# Mutations in a nanobody designed against a DUF4279 protein

The target was a DUF4279 domain-containing protein from Eubacteriales.

Target sequence: MKQFCIQMIDFRVTSTWWKRLVKHFIKPGDAFEIRCWKEEVAEITEATFYGETVEDKNEVSIKGKITSELLDLLLEEPLDKDIYNKMTRFFTVNVKNGACDFCSAHYGTEMYIGVVSNEDLTFCEQIMQEYGDSFSIHIYESL

Starting nanobody, numbered sequentially along the chain: QVQLVESGGGLVQPGRSLRLSCAASGYSISSSFMAWYRQAPGKQRELVASIFVFGTTDYADSVKGRFTISRDNGKNTVYLQMNSLKPEDTAVYYCNVILRDYWGQGTQVTVSS

A model of the two together, with the target as the first chain:
């Protein structure tokens, strides 16, 4: 399994790259975990309609299955622009299925995709090539 | 502000075990590519172990089978379990967030009779 690692460098890019990867890899029925800082009450409230909550020291974890409604929520533009240029409203989105392990971290400014197929790896490379130096891209195999 | 704080180092006899901890604040361990590095006096810093976001681990040949990297997302902490310690393992051990190049201050491990 190859690990495709994306770090945003140019925070002026739009969320288009993020949405294209999410739409490709995440499907209704996939297992998810959303993580939020404890202070993010609105985001926690929205996420709890879709899963079960576990509190950690500084974060809240919500786990469930992806529905079409949750996927639409993930793809909405964030309402709050005063922290970071966010790709999504949720701090961490983890998804797992037979084709990939998927992690959107730090509101989508980092993304990690463990891909099973060369076709999916090629898809990731082709998308991210469109953005040139706006991202730092690394591909790892079992190290 | 991101902080990584290593702990658990000390002086131990060869063949004994130590467990290092790296507590993170301002950054989420569950969503990161984490590593332990070490640096012995007069040597370059070397990778010891890494744990990828999805749980895949990798080890330097010199520590394979003796060291184990793990994490506890609930405590936002990464661990290095070091078994069968040798004098050659003597170094300052550093916790690192690979993609962000964040480093802790290090913890000294000394393995000596």
């Amino acid at each position: 399994m190859k690990q495709f690692c994306i770090q945003m460098i140019d925070f002026r890019v739009t969320s288009t790259w993020w949405k294209r990867l999410v739409k490709h890899f995440i499907k209704p029925g996939d297992a998810f975990e959303i993580r939020c800082w404890k202070e993010e009450v609105a985001e926690i409230t929205e996420a709890t309609f879709y899963g079960e909550t576990v509190e950690d020291k500084n974060e809240v974890s919500i786990k469930g299955k992806i529905t079409s409604e949750l996927l639409d929520l993930l793809l909405e533009e964030p309402l709050d622009k005063d922290i970071y240029n966010k790709m999504t409203r949720f701090f961490t989105v983890n998804v797992k299925n037979g084709a990939c392990d998927f992690c959107s971290a730090h509101y989508g400014t980092e993304m990690y995709i463990g891909v099973v197929s060369n076709e999916d790896l090629t898809f990731c490379e082709q998308i991210m090539q469109e953005y040139g130096d706006s991202f730092s891209i690394h591909i790892y195999e079992s190290l | 502000q991101v902080q990584l704080v290593e702990s658990g180092g000390g002086l131990v006899q060869p063949g004994r075990s130590l467990r290092l901890s790296c507590a993170a604040s301002g950054y989420s361990i569950s969503s990161s590519f984490m590593a332990w590095y070490r640096q012995a006096p007069g040597k370059q810093r070397e990778l010891v172990a890494s744990i990828f976001v999805f749980g895949t681990t990798d080890y330097a040949d010199s520590v394979k089978g003796r060291f184990t990297i793990s994490r506890d997302n609930g405590k936002n902490t990464v661990y290095l379990q070091m078994n069968s310690l040798k004098p050659e393992d003597t170094a300052v051990y550093y916790c690192n967030v690979i993609l962000r190049d964040y480093w802790g201050q290090g913890t000294q491990v000394t393995v000596s009779s």

All structures and binding outcomes were predicted by computer rather than measured.

## Trial 1: F52D and F54V

Two CDR2 aromatics of the starting design were replaced. F52 had packed against target Q3, C5 and Y112, and F54 against D101–C103 and Y112–G114. Following F52D and F54V, the binder was predicted to bind more weakly, and both were discarded. The variant could not be placed reliably. Losing the rings probably removed nonpolar packing, although neither mutation could be blamed individually.

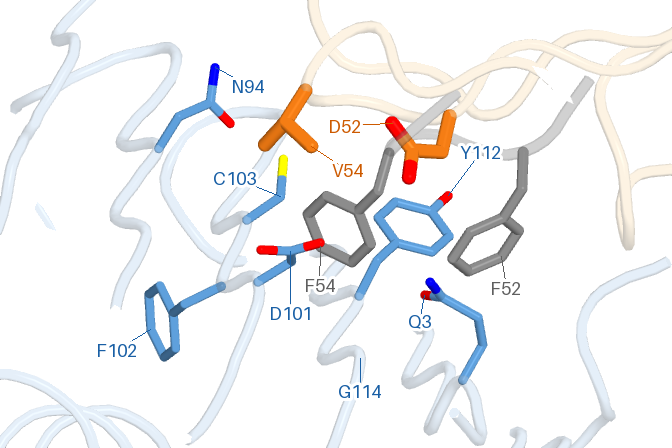
F52D and F54V near target Q3, C103 and Y112, with old side chains gray, new ones orange and target residues blue. These views use one predicted model apiece and draw its polar contacts as dashes; the description keeps to bonds found in a majority of the models.

## Trial 2: V53I

V53I lengthened a CDR2 side chain that rested on target C103 and Y112. The variant showed reduced predicted binding, so valine stayed. Its position on the target was uncertain. Since isoleucine adds just one carbon, space at this site may have been limited.

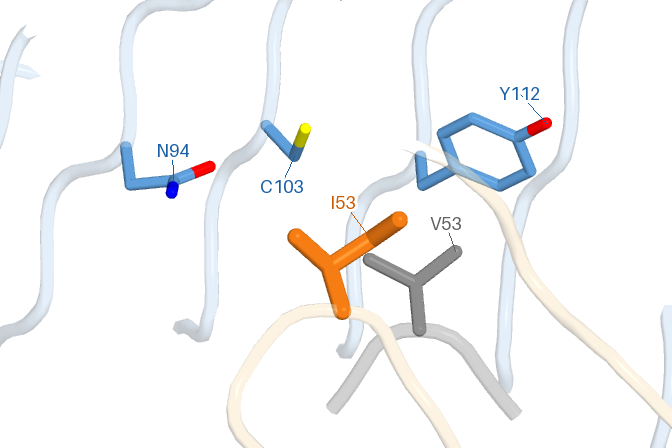
V53I with target N94, C103 and Y112.

## Trial 3: Y27G

In CDR1, Y27G removed a side chain that packed on target H106 and hydrogen-bonded to E110. According to the prediction, this made the binder worse at holding the target, and it was dropped. No dependable complex emerged. Glycine offers no side-chain packing and may also have loosened the loop.

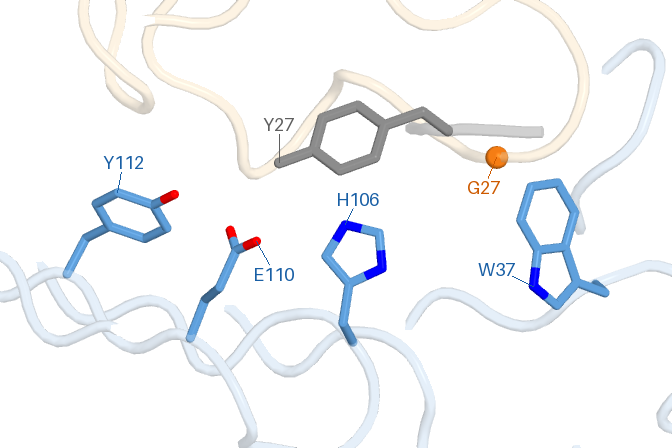
Y27G, overlaid on the earlier design's pose, with target W37, H106 and E110.

## Trial 4: S28M and S31G

This trial examined S28M and S31G in CDR1. S28 had hydrogen-bonded to target E59 and packed against F91, while S31 had hydrogen-bonded to T92. Predicted binding was diminished, and both serines were retained. The variant's placement was unresolved. Neither replacement has a hydroxyl, so lost hydrogen bonds were a plausible cause, at either position or both.

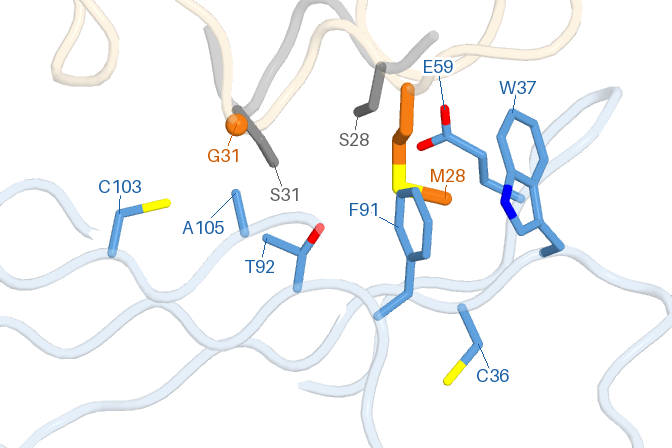
S28M and S31G with target E59, F91 and T92.

## Trial 5: F52L and V53L

Leucine replaced both F52, which lay against target Q3, C5 and Y112, and V53, which lay against C103 and Y112. The variant was predicted to bind worse and was set aside. It had no trustworthy binding geometry. Both positions remained hydrophobic, suggesting that shape mattered in at least one of them.

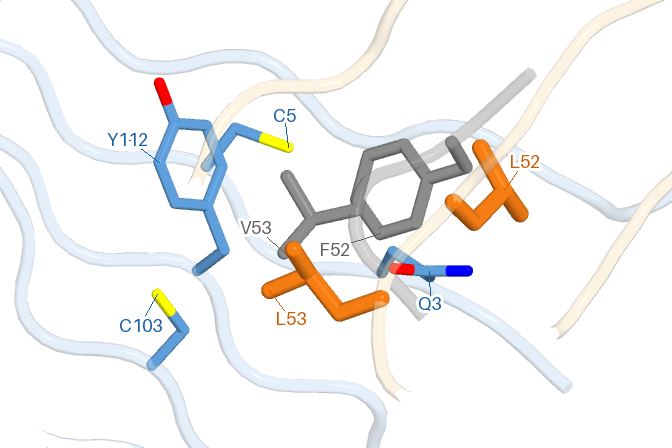
F52L and V53L with target Q3, C5, C103 and Y112.

## Trial 6: F52I

F52I changed only the CDR2 ring that contacted target Q3, C5 and Y112. Following this mutation, the modelled binding was weaker, and the starting design remained the current lead. No reliable arrangement was found. A branched aliphatic side chain apparently could not stand in for the broad, flat ring.

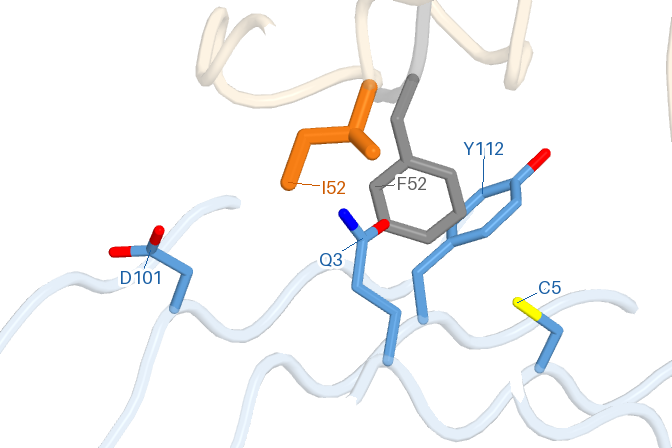
F52I with target Q3, C5 and Y112.

## Trial 7: F33N and L99Y

F33N in CDR1 was combined with L99Y in CDR3. F33 had packed on target Y140, while L99 had packed on Y112 and made a backbone hydrogen bond to Q7. The variant showed improved predicted binding and became the current lead.

N33 hydrogen-bonded to target Q3 and packed on Y112, and Y99 lay against C5, H138 and Y140. The two positions had thus exchanged tyrosine partners. The binder's R100 also shifted its packing from target E110 to Q7. The new hydrogen bond and rearranged packing may both have helped, but their contributions could not be separated.

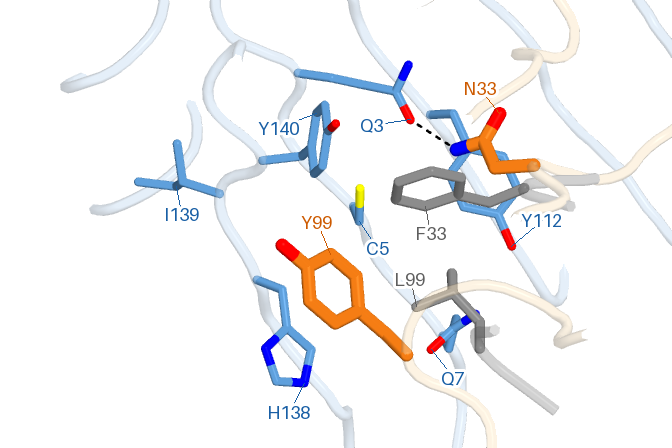
F33N and L99Y with target Q3, C5, Y112, H138 and Y140.

## Trial 8: Y99N

Y99N replaced the new CDR3 tyrosine, which packed on target C5, H138 and Y140. According to the prediction, it made the binder better at holding the target, and it joined F33N in the current lead.

N99 hydrogen-bonded to target H138 and Y140 while still packing on H138. Elsewhere, the binder's F54 gained contact with G114, and R100 traded its packing on Q7 for a hydrogen bond to the M8 backbone. Histidine and tyrosine rings carry polar groups, and a compact amide probably matched these better than another ring did.

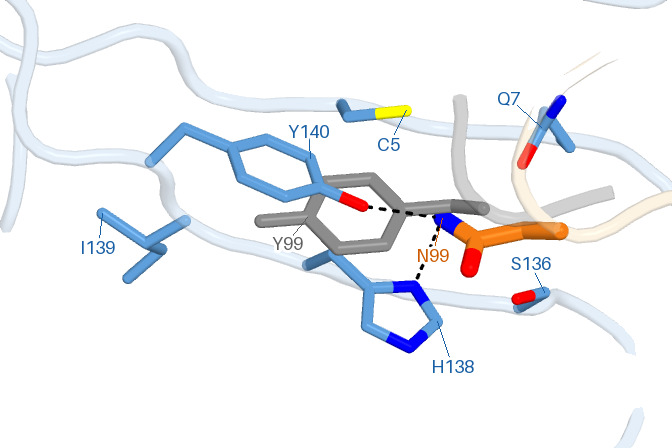
Y99N with target Q7, H138 and Y140.

## Trial 9: Y27L

This trial examined Y27L, at the CDR1 tyrosine that packed on target H106 and hydrogen-bonded to E110. Predicted binding was enhanced, and the current lead now carried Y27L, F33N and N99.

L27 only grazed target W37 and H106, so the contacts did not explain the gain. Given the earlier glycine result, some bulk may have supported the loop, although glycine was tested in a different background.

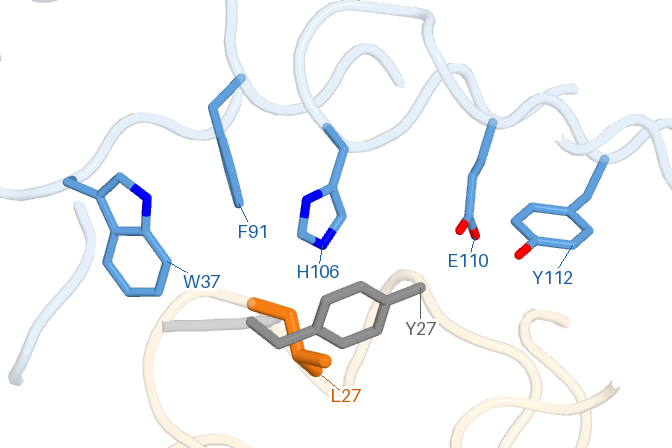
Y27L with target W37, H106 and E110.

## Trial 10: R100N

R100N replaced the CDR3 arginine that formed a salt bridge with target E110 and a hydrogen bond to the M8 backbone. The variant was predicted to bind far worse and was rejected. N100 made only marginal contact with target Q7 and E110. Being short and neutral, it probably lacked both the reach and the charge this site favored.

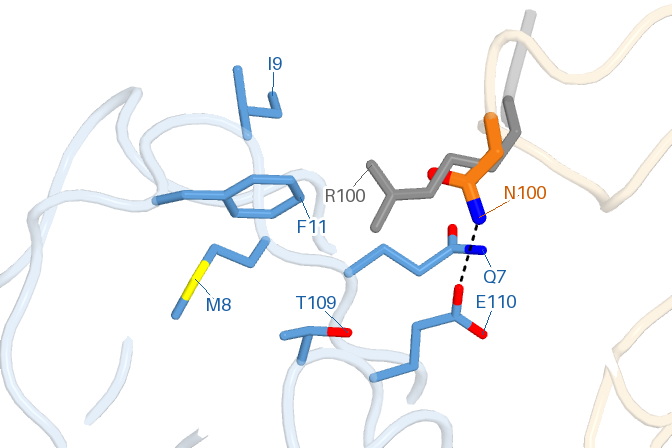
R100N with target Q7, M8 and E110.

## Trial 11: F52T

F52T returned to CDR2, where F52 in the current lead now packed on target Y140 and L143. Following the mutation, the binder was expected to bind much more weakly, so phenylalanine stayed. T52 packed only on target Q3 and was probably too small to span the gap. Like the earlier replacements here, it lacked an aromatic ring.

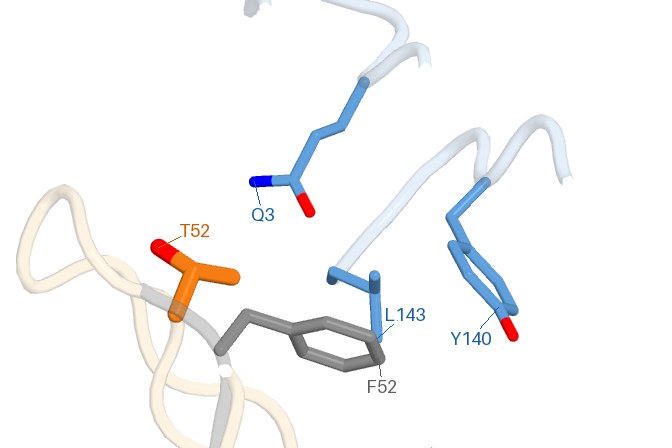
F52T with target Q3, Y140 and L143.

## Trial 12: N33V

N33V altered the CDR1 residue that hydrogen-bonded to target Q3 and packed on Y112. The variant showed greatly reduced predicted binding and was not kept. Its contacts could not be assigned with confidence. Valine cannot make a side-chain hydrogen bond, and its branching near the backbone may also have fitted poorly.

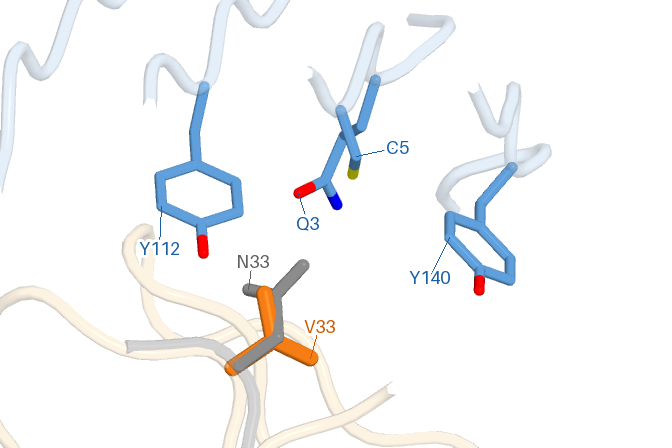
N33V with target Q3, Y112 and Y140.

## Trial 13: S31L and N33T

S31L and N33T were made together in CDR1. S31 had hydrogen-bonded to target T92, while N33 had hydrogen-bonded to Q3 and packed on Y112. According to the prediction, the pair made the binder far worse at holding the target, and neither was carried forward. The complex was poorly defined. Leucine lacks serine's hydroxyl and threonine has less reach than asparagine, so either could have been responsible.

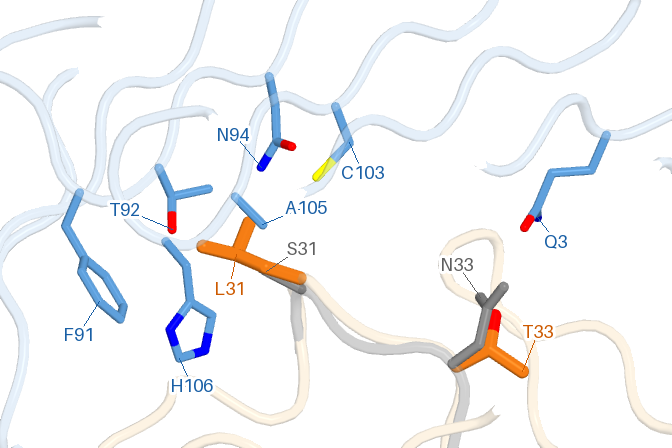
S31L and N33T, overlaid on the earlier design's pose, with target Q3, T92 and C103.

## Trial 14: S31W

This trial examined S31W alone, again at the CDR1 serine bonded to target T92. Predicted binding was sharply diminished, and the current lead was unchanged. W31 packed against target R35, T92, N94 and C103, but the hydrogen bond was gone. The broader contact apparently did not make up for that loss or for the added bulk. Together with the glycine and leucine variants, this suggested a preference for a small polar side chain.

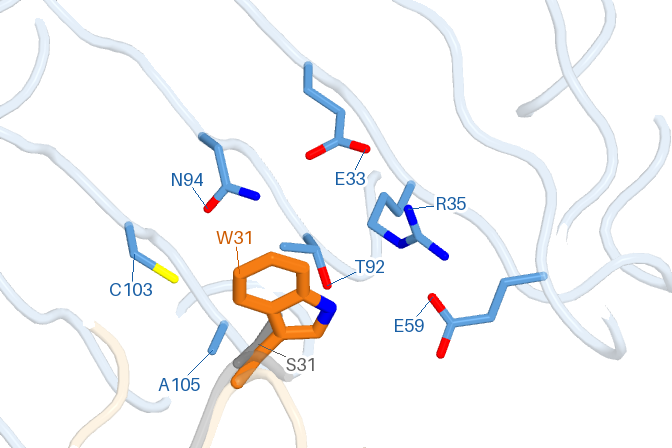
S31W with target R35, T92, N94 and C103.

## Trial 15: V53T

V53T exchanged a methyl group for a hydroxyl on the CDR2 residue facing target C103 and Y112. The variant was predicted to bind far worse, and valine was retained. It could not be positioned with any certainty. Threonine has nearly valine's shape, so polarity at a nonpolar contact was the likely problem, whereas the isoleucine result had pointed to size.

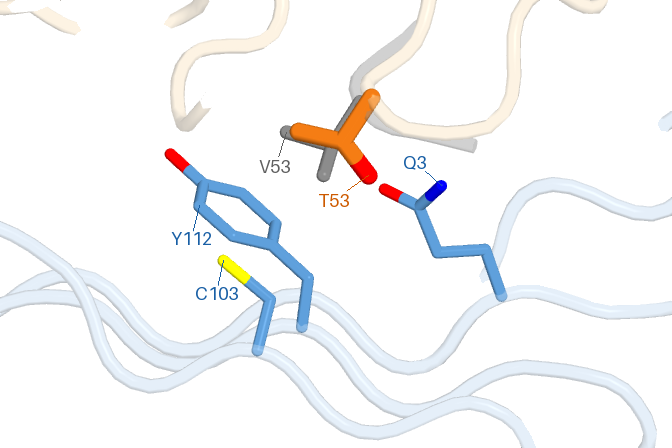
V53T, overlaid on the earlier design's pose, with target Q3, C103 and Y112.

## Trial 16: T56V and D58E

T56V and D58E were combined in CDR2. T56 packed on target L143, while D58 no longer made any consistent contact. Following these mutations, the computed binding was weaker, and both were discarded. Neither new residue contacted the target consistently. Losing the L143 contact may have mattered, but an effect of D58E could not be excluded.

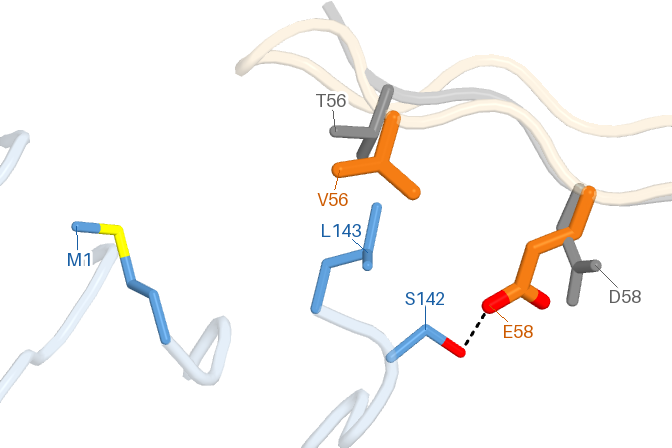
T56V and D58E with target M1, S142 and L143.

## The final design and the target's preferences

The best design came from trial 9 and differed from the start by Y27L, F33N and L99N. It was predicted to bind far better than the starting nanobody, with a confidently modelled interface.

Final sequence: QVQLVESGGGLVQPGRSLRLSCAASGLSISSSNMAWYRQAPGKQRELVASIFVFGTTDYADSVKGRFTISRDNGKNTVYLQMNSLKPEDTAVYYCNVINRDYWGQGTQVTVSS

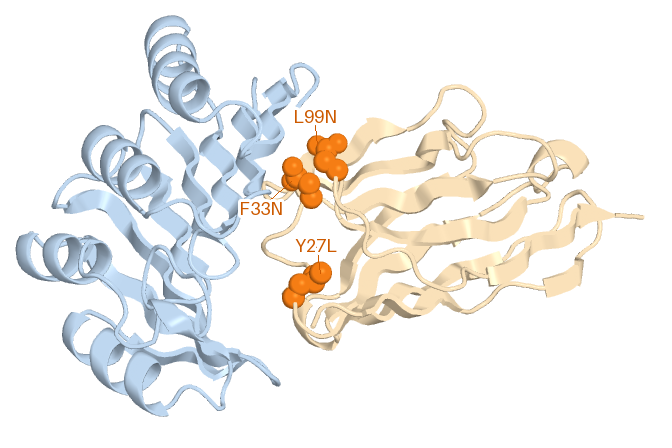
The final complex, with the target pale blue, the binder pale orange and side chains that differ from the start as orange spheres.

The predictions favored nonpolar CDR2 side chains against a surface formed largely by the target's strands. Binder position 53 suited valine against target C103 and Y112, and position 52 suited phenylalanine against Y140 and L143. F54 packed broadly across target Q3, D101–C103 and Y112–G114, although it was never mutated alone.

Around this patch, they favored specific polar partners. Binder N33 hydrogen-bonded to target Q3, and N99 to Q7, H138 and Y140, while the I98 backbone also bonded to Q7. Position 100 called for a long, positive side chain reaching target E110 and the M8 backbone. Serines at binder positions 28 and 31 met target E59 and T92, with the evidence stronger for 31. Position 27 favored leucine despite little direct contact.

By these predictions, a binder should avoid losing the ring at 52, enlarging 53 or making it polar, adding bulk at 31, putting valine at 33 or glycine at 27, and trading the arginine at 100 for a short, neutral residue.